Side-chain swaps in a nanobody designed against a BrnT family toxin

A tryptophan on a β-strand marks the binding site on the target, a BrnT family toxin from Thalassospira. Around it lie hydrophobic strand residues, a second tryptophan and loops rich in charged side chains. The binder is a nanobody (VHH) that meets this surface with its three CDR loops and part of its framework. All structures and binding effects described here come from computation, not measurement.

Target sequence: MYEWDDSKNKLNAEKHGVAFEQMERFDWDTAFIIPDDRHTELRWFAIGFIGHRVYAVAFAERGDKVRIISLRKANKREQKRYSDVQT

Starting nanobody: QVQLQESGGGSVQAGGSLTLSCAASGYTDNIKAMGWFRQAPGKENEGVAAINSGIDTPTYADSVKGRFTISRDNAKDTVYLRMNSLKPEDTAIYYCASFVYDRSTGSAAVYWGQGTQVTVSS

Predicted structure:
Amino acid sequence: MYEWDDSKNKLNAEKHGVAFEQMERFDWDTAFIIPDDRHTELRWFAIGFIGHRVYAVAFAERGDKVRIISLRKANKREQKRYSDVQT
Amino acid sequence: QVQLQESGGGSVQAGGSLTLSCAASGYTDNIKAMGWFRQAPGKENEGVAAINSGIDTPTYADSVKGRFTISRDNAKDTVYLRMNSLKPEDTAIYYCASFVYDRSTGSAAVYWGQGTQVTVSS
């Protein structure tokens, strides 16, 4: 399932107004999942719904769990990208 | 529950081409995305390309756009990475990865292949 660093969750909630616990409501069935193309830790990026809003989540694999790195409302470019790939 | 097997790696001269394949087996019905990562010597991992189930538009790293093409054979649960105009900088171990989500259990997981070496000589 999900895991995260509690300190990162607190910082994410302060910065973005959303806690990592909201990932329980994230819709993976309609998500757009993208590998990170930077020279960083191995991670994925997904754009998808929580409720009726589109969010962006950065995550990595850790054992049999998905480690949440950041979660925020999708910006305008990301919303358009998500809309453009949905048919 | 998903096994991934890469093939197609090898050595080529700069400007050459290779095609990698990744065959998924096991419980493949819940695969939501398949793609490729690579790790060059002394560098961190880099996402290369991916294709999402039910979405026709693939994604690519900026460093490979226009040179690499990812495609999928839906009948075989296999993805391909056609790599053209290869550069020495493309030298890396290439890993296939799959993201799996089972809605009935709420379970998410990532599965990895063992990697295939691509070496591009100048």

Residues are numbered sequentially along each chain, not by an antibody scheme. Each design is made from, and compared with, the best sequence so far, called the template.

Introduced into the binder, Y101L gives a lower predicted affinity. Y101, in CDR3, rests against target W28. Leucine keeps that contact, but the salt bridge between binder K32 and target D29 disappears. An aromatic ring may fit the tryptophan better and help to position the neighboring loop.

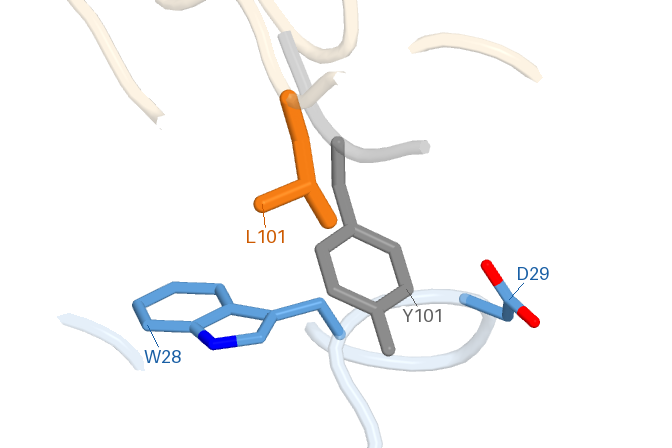
Y101L beside target W28 and D29, with the old side chain in gray, the new one in orange and target residues in blue. Here and below, any dashes link polar atoms that lie close in one sampled model; only those that persist from model to model count as bonds in the text.

Taken on its own, N52F appears to strongly disfavor binding in the model. N52, in CDR2, lies against target F32 and I33 and hydrogen-bonds to the I33 backbone. With phenylalanine, the binder cannot be placed reliably on the target. The ring cannot make that hydrogen bond and is probably too bulky to sit so near the strand.

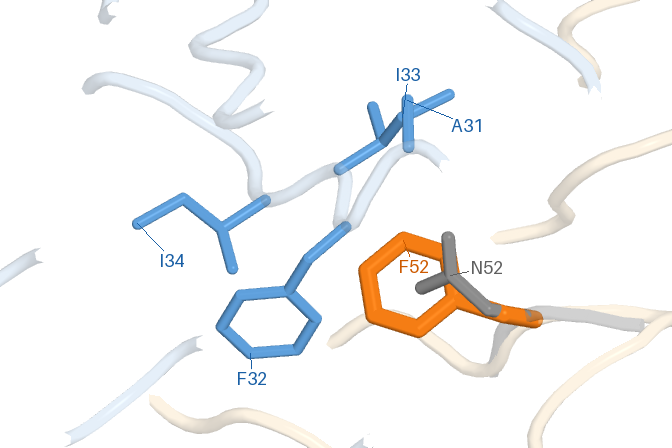
N52F beside target A31, F32, I33 and I34.

Under Y101N, the interface is expected to weaken. Asparagine still touches target W28, and binder K32 again loses its salt bridge to target D29. Since a polar and an aliphatic replacement both fall short, the likely common cause is the loss of the broad aromatic face.

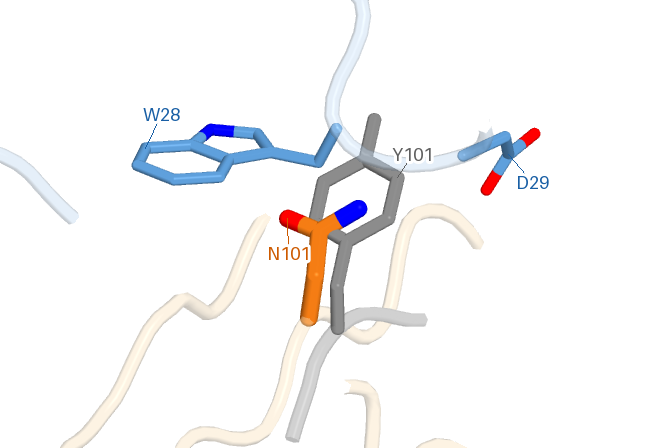
Y101N beside target W28 and D29.

For V110I, the predicted result is an improvement. V110, in CDR3, contacts target W44 and E61. Isoleucine keeps both and also reaches target F59, A60 and V66, while binder A108 gains a contact with V66. The additional carbon appears to fill spare room against the target's strands while preserving the β-branched shape. This design becomes the template.

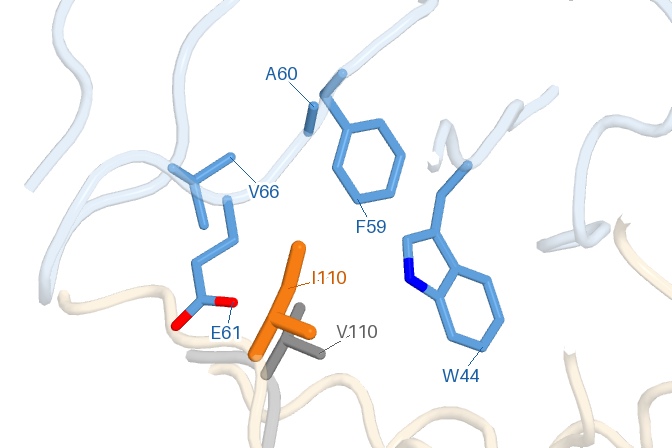
V110I among target W44, F59, A60, E61 and V66.

The combination of K32H, F99K and I110Y amounts to a large loss for predicted binding. In the template, K32 in CDR1 pairs with target D29, F99 in CDR3 sits among target W28, I33 and F59, and I110 occupies the patch beside target W44. The design yields no dependable model of the complex. A charge in a hydrophobic cluster or an oversized ring at position 110 could be responsible, but the swaps are not separated.

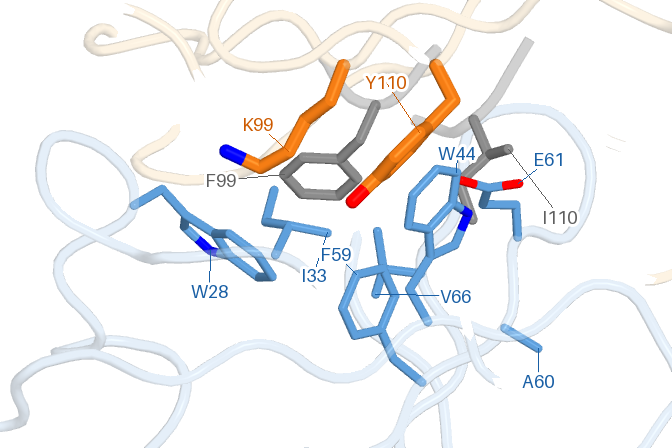
I110Y and F99K with target W28, I33, W44, F59 and E61.

With G35N, Y101L and I110Y, the binder is computed to fall far below the template. G35, in CDR1, only grazes target W44 before the swap, while Y101 covers target W28 and I110 lies against the strands. The new binding geometry is too uncertain to interpret. Y101L is already unfavorable alone, and the larger residues at 35 and 110 may add crowding near W44.

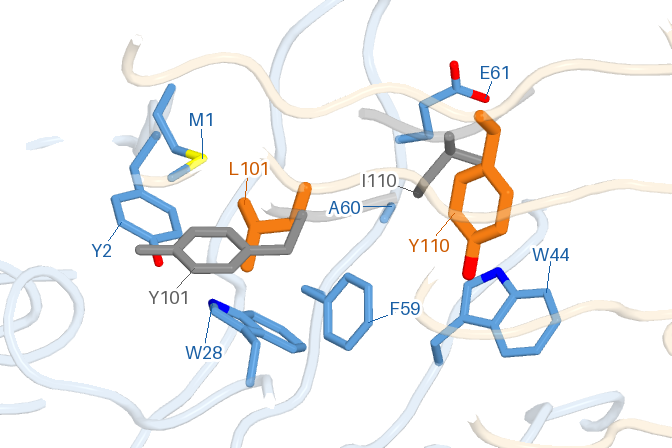
I110Y and Y101L with target W28, W44, F59 and E61.

Placed in the binder, A50P sharply reduces the predicted affinity. A50, in CDR2, touches target P35. Proline keeps this contact and adds target I34, but binder T59 loses its contacts with target F32 and I34. Proline restricts the backbone and lacks an amide hydrogen, so it may distort the segment that supports T59.

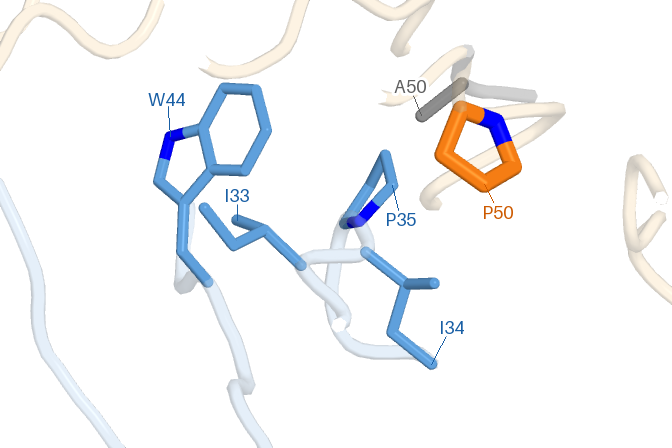
A50P beside target I33, I34, P35 and W44.

Taken together, A33V, V100T and Y101W appear to favor binding in the model. In CDR1, valine retains alanine's contact with target I33 and extends to target W44. In CDR3, tryptophan stays on target W28 and adds target M1, while position 100 makes no persistent contact before or after. Binder A108 shifts from target V66 to M1, and binder T57 leaves target V85. Fuller coverage of the two target tryptophans is a plausible explanation, although this design alone cannot apportion the gain. All three swaps join V110I in the template.

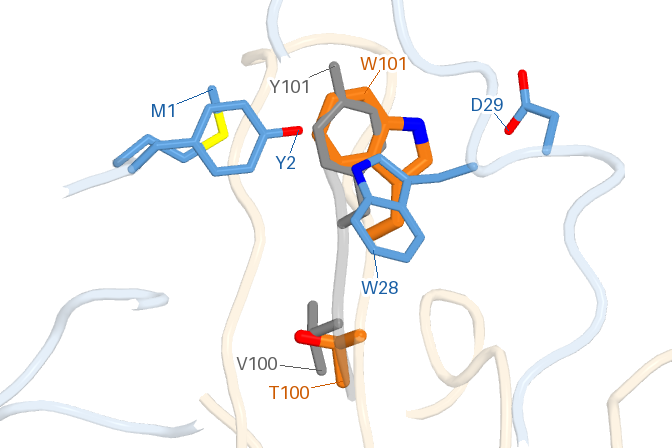
Y101W and V100T with target M1, Y2, W28 and D29.

Under N52D, I55Y and R103Y, the interface is predicted to become much weaker. D52 keeps target F32 but loses I33, including the backbone hydrogen bond. In CDR3, Y103 touches target D29 without arginine's salt bridge. In CDR2, Y55 retains target F32 and V85 and adds hydrogen bonds to Q86 and the T30 backbone. These additions do not compensate, possibly because aspartate, unlike asparagine, has no side-chain donor to offer the target strand.

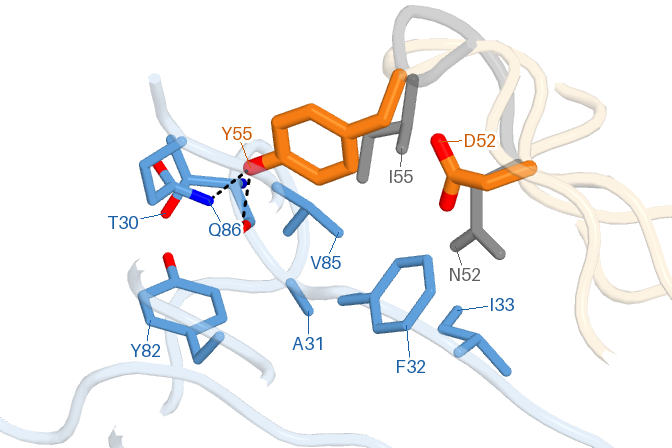
I55Y and N52D with target T30, F32, I33, V85 and Q86.

For N52R, F99L and R103Y, the computed result is a major setback. No trustworthy placement of the binder emerges, so only the former contacts offer clues. The swaps remove the asparagine bonded to target I33, the ring seated among target W28, I33 and F59, and the charge paired with target D29. Their separate costs are unknown.

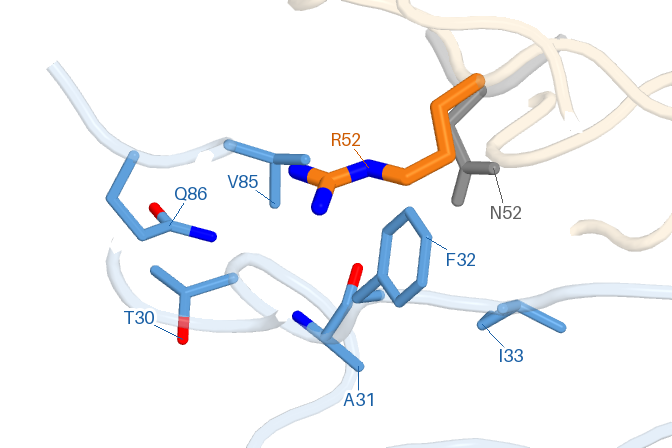
N52R with target T30, A31, F32, I33, V85 and Q86.

G35Y, I55F and W101F jointly represent a large loss for modelled binding. Y35 reaches target P35, L42 and W44, while framework residue F37 of the binder loses P35, R43 and W44. F55 adds target T30 and A31, and F101 keeps target W28 but gives up M1. The tyrosine may displace F37 from its patch, in which case its new contacts come at the expense of established ones.

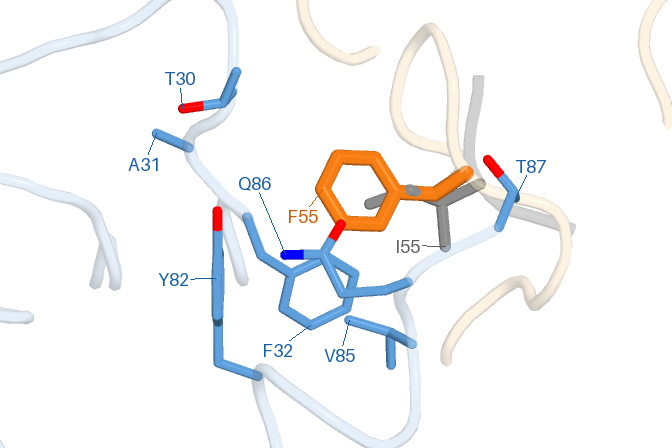
I55F with target T30, A31, F32 and V85.

With K32H, the binder is predicted to underperform the template. In this template, K32 lies against target D29 without a salt bridge. Histidine keeps that contact, adds target I33 and hydrogen-bonds to the backbone of target W28 and A31. The richer contacts do not explain the decline.

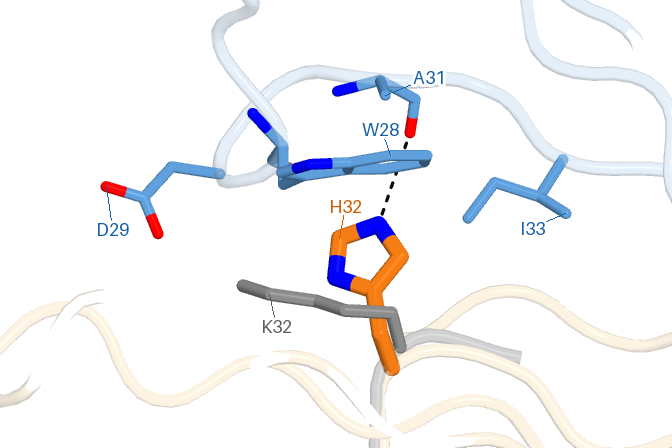
K32H beside target W28, D29, A31 and I33.

Introduced together, N52I, A97V and R103H give a much lower predicted affinity. I52 touches only target F32, losing the hydrogen bond to I33. V97, in CDR3, stays on target W44, and H103 replaces the salt bridge to target D29 with a hydrogen bond. Binder F99 gains target W44, but F37 loses both it and R43, and binder E44 loses its hydrogen bond to the target H39 backbone. The missing asparagine and a disturbed framework may both contribute.

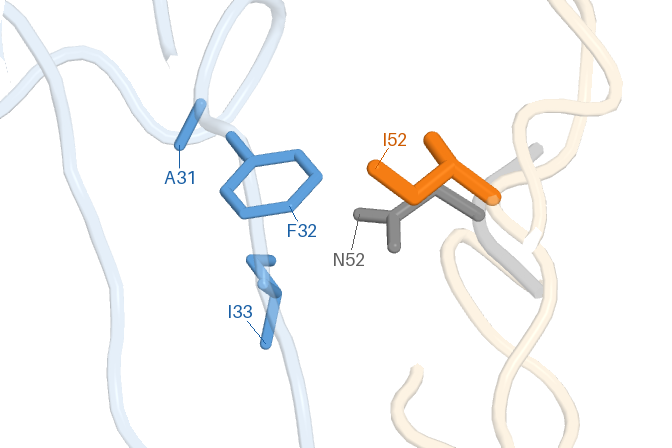
N52I beside target A31, F32 and I33.

Taken on its own, V33A appears to disfavor binding in the model. Alanine keeps target I33 but no longer reaches W44, and the hydrogen bond from binder E44 to target H39 is lost. This reversal isolates one part of the earlier triple swap and indicates that valine contributes, probably by spanning the two hydrophobic target residues.

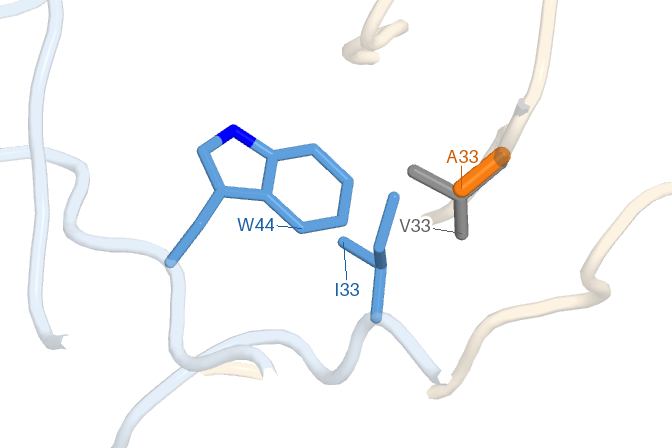
V33A beside target I33 and W44.

Under G35N, R103H and S107F, the interface is expected to weaken greatly. N35 presses against target P35 and W44, H103 hydrogen-bonds to target D29 in place of the salt bridge, and CDR3 position 107 still only brushes target M1. Binder E44 and N45 both lose their hydrogen bonds to the target H39 backbone. As in the design containing G35Y, added bulk at 35 accompanies lost framework contacts, which suggests that glycine permits a close approach.

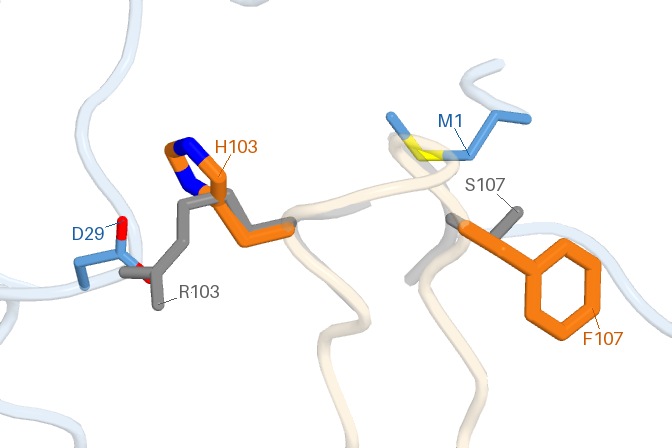
R103H and S107F with target M1 and D29.

For S98A, R103K and I110R, the prediction is a large setback. A98, in CDR3, remains marginal to the interface, and K103 preserves the salt bridge to target D29. R110 keeps target E61 and hydrogen-bonds to the L42 backbone, but abandons W44, F59 and A60. Among other shifts, binder F99 gains target W44 and V66, and binder A108 loses M1. The likeliest cause is a long, charged side chain leaving a patch suited to a compact hydrophobic one.

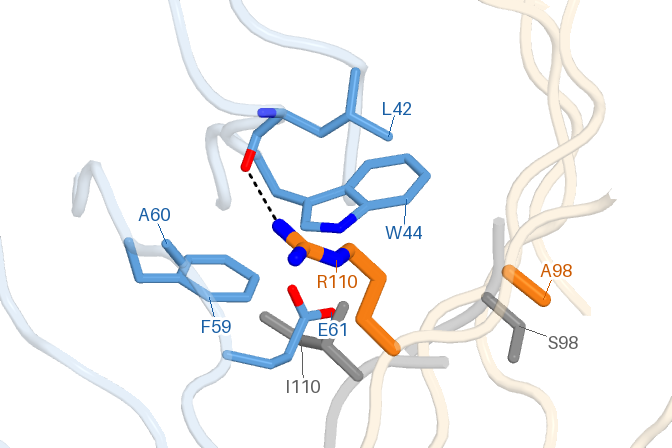
I110R and S98A with target L42, W44, F59, A60 and E61.

V33I amounts to a loss for predicted binding. The binder's new isoleucine touches target I33 and W44, just as valine does, but binder F37 loses target R43 and binder R103 sits less closely against target D29. With alanine also unfavorable, the space seems sized for valine. The same extra carbon that helps at position 110 may push neighbors aside here.

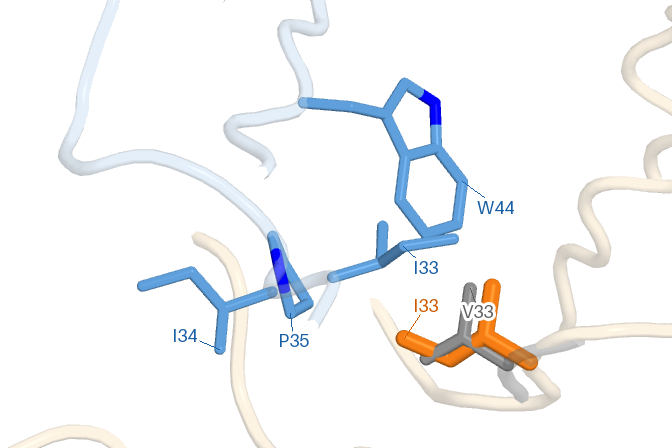
V33I beside target I33, I34, P35 and W44.

With R103A, the binder is predicted to perform about as well as the template. Alanine loses the salt bridge and has almost no contact with target D29, so this ion pair appears to add little, perhaps because water competes for both charges. The earlier losses involving position 103 therefore more likely arise from the accompanying swaps. The template keeps R103.

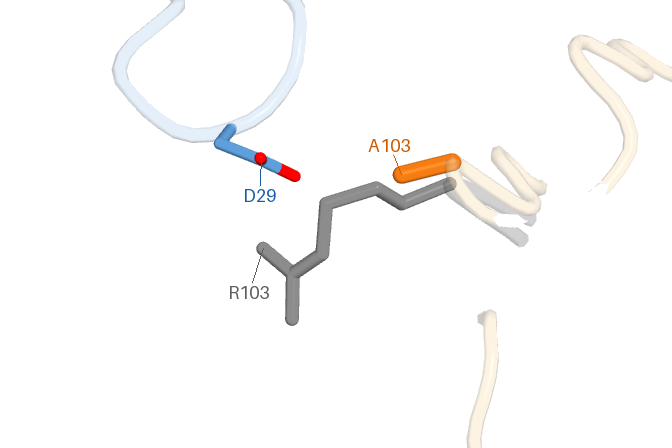
R103A beside target D29.

The best design overall carries A33V, V100T, Y101W and V110I. Its predicted binding is far better than that of the starting nanobody, and its interface is modelled with confidence.

Final nanobody: QVQLQESGGGSVQAGGSLTLSCAASGYTDNIKVMGWFRQAPGKENEGVAAINSGIDTPTYADSVKGRFTISRDNAKDTVYLRMNSLKPEDTAIYYCASFTWDRSTGSAAIYWGQGTQVTVSS

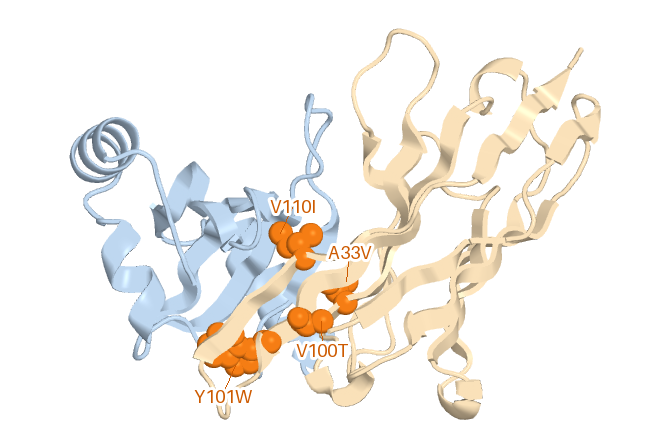
The whole final complex, with the target in pale blue, the binder in pale orange and side chains that differ from the start as orange spheres.

Against this target, the predictions favor closely fitted hydrophobic side chains around its two tryptophans. Binder position 33 prefers valine, between target I33 and W44, and position 110 prefers isoleucine, against target W44, F59, A60 and E61. A large aromatic at 101 suits target W28, although the benefit of tryptophan over tyrosine is not isolated. The best design also retains F99 among target W28, I33 and F59, with F37 and W112 of the framework on target L42.

The main polar preference is for N52, hydrogen-bonded to the target I33 backbone, since every design replacing it fares far worse in the predictions. Binder E44 and N45 hold the backbone at target H39, whereas the charge at 103 appears dispensable. The predictions disfavor proline at 50, histidine at 32, and leucine or asparagine at 101. On the less direct evidence of combined swaps, they also argue against enlarging G35, replacing F99, or placing tyrosine or arginine at 110. Added bulk is favored where it appears to fill available room while leaving the framework and backbone contacts intact.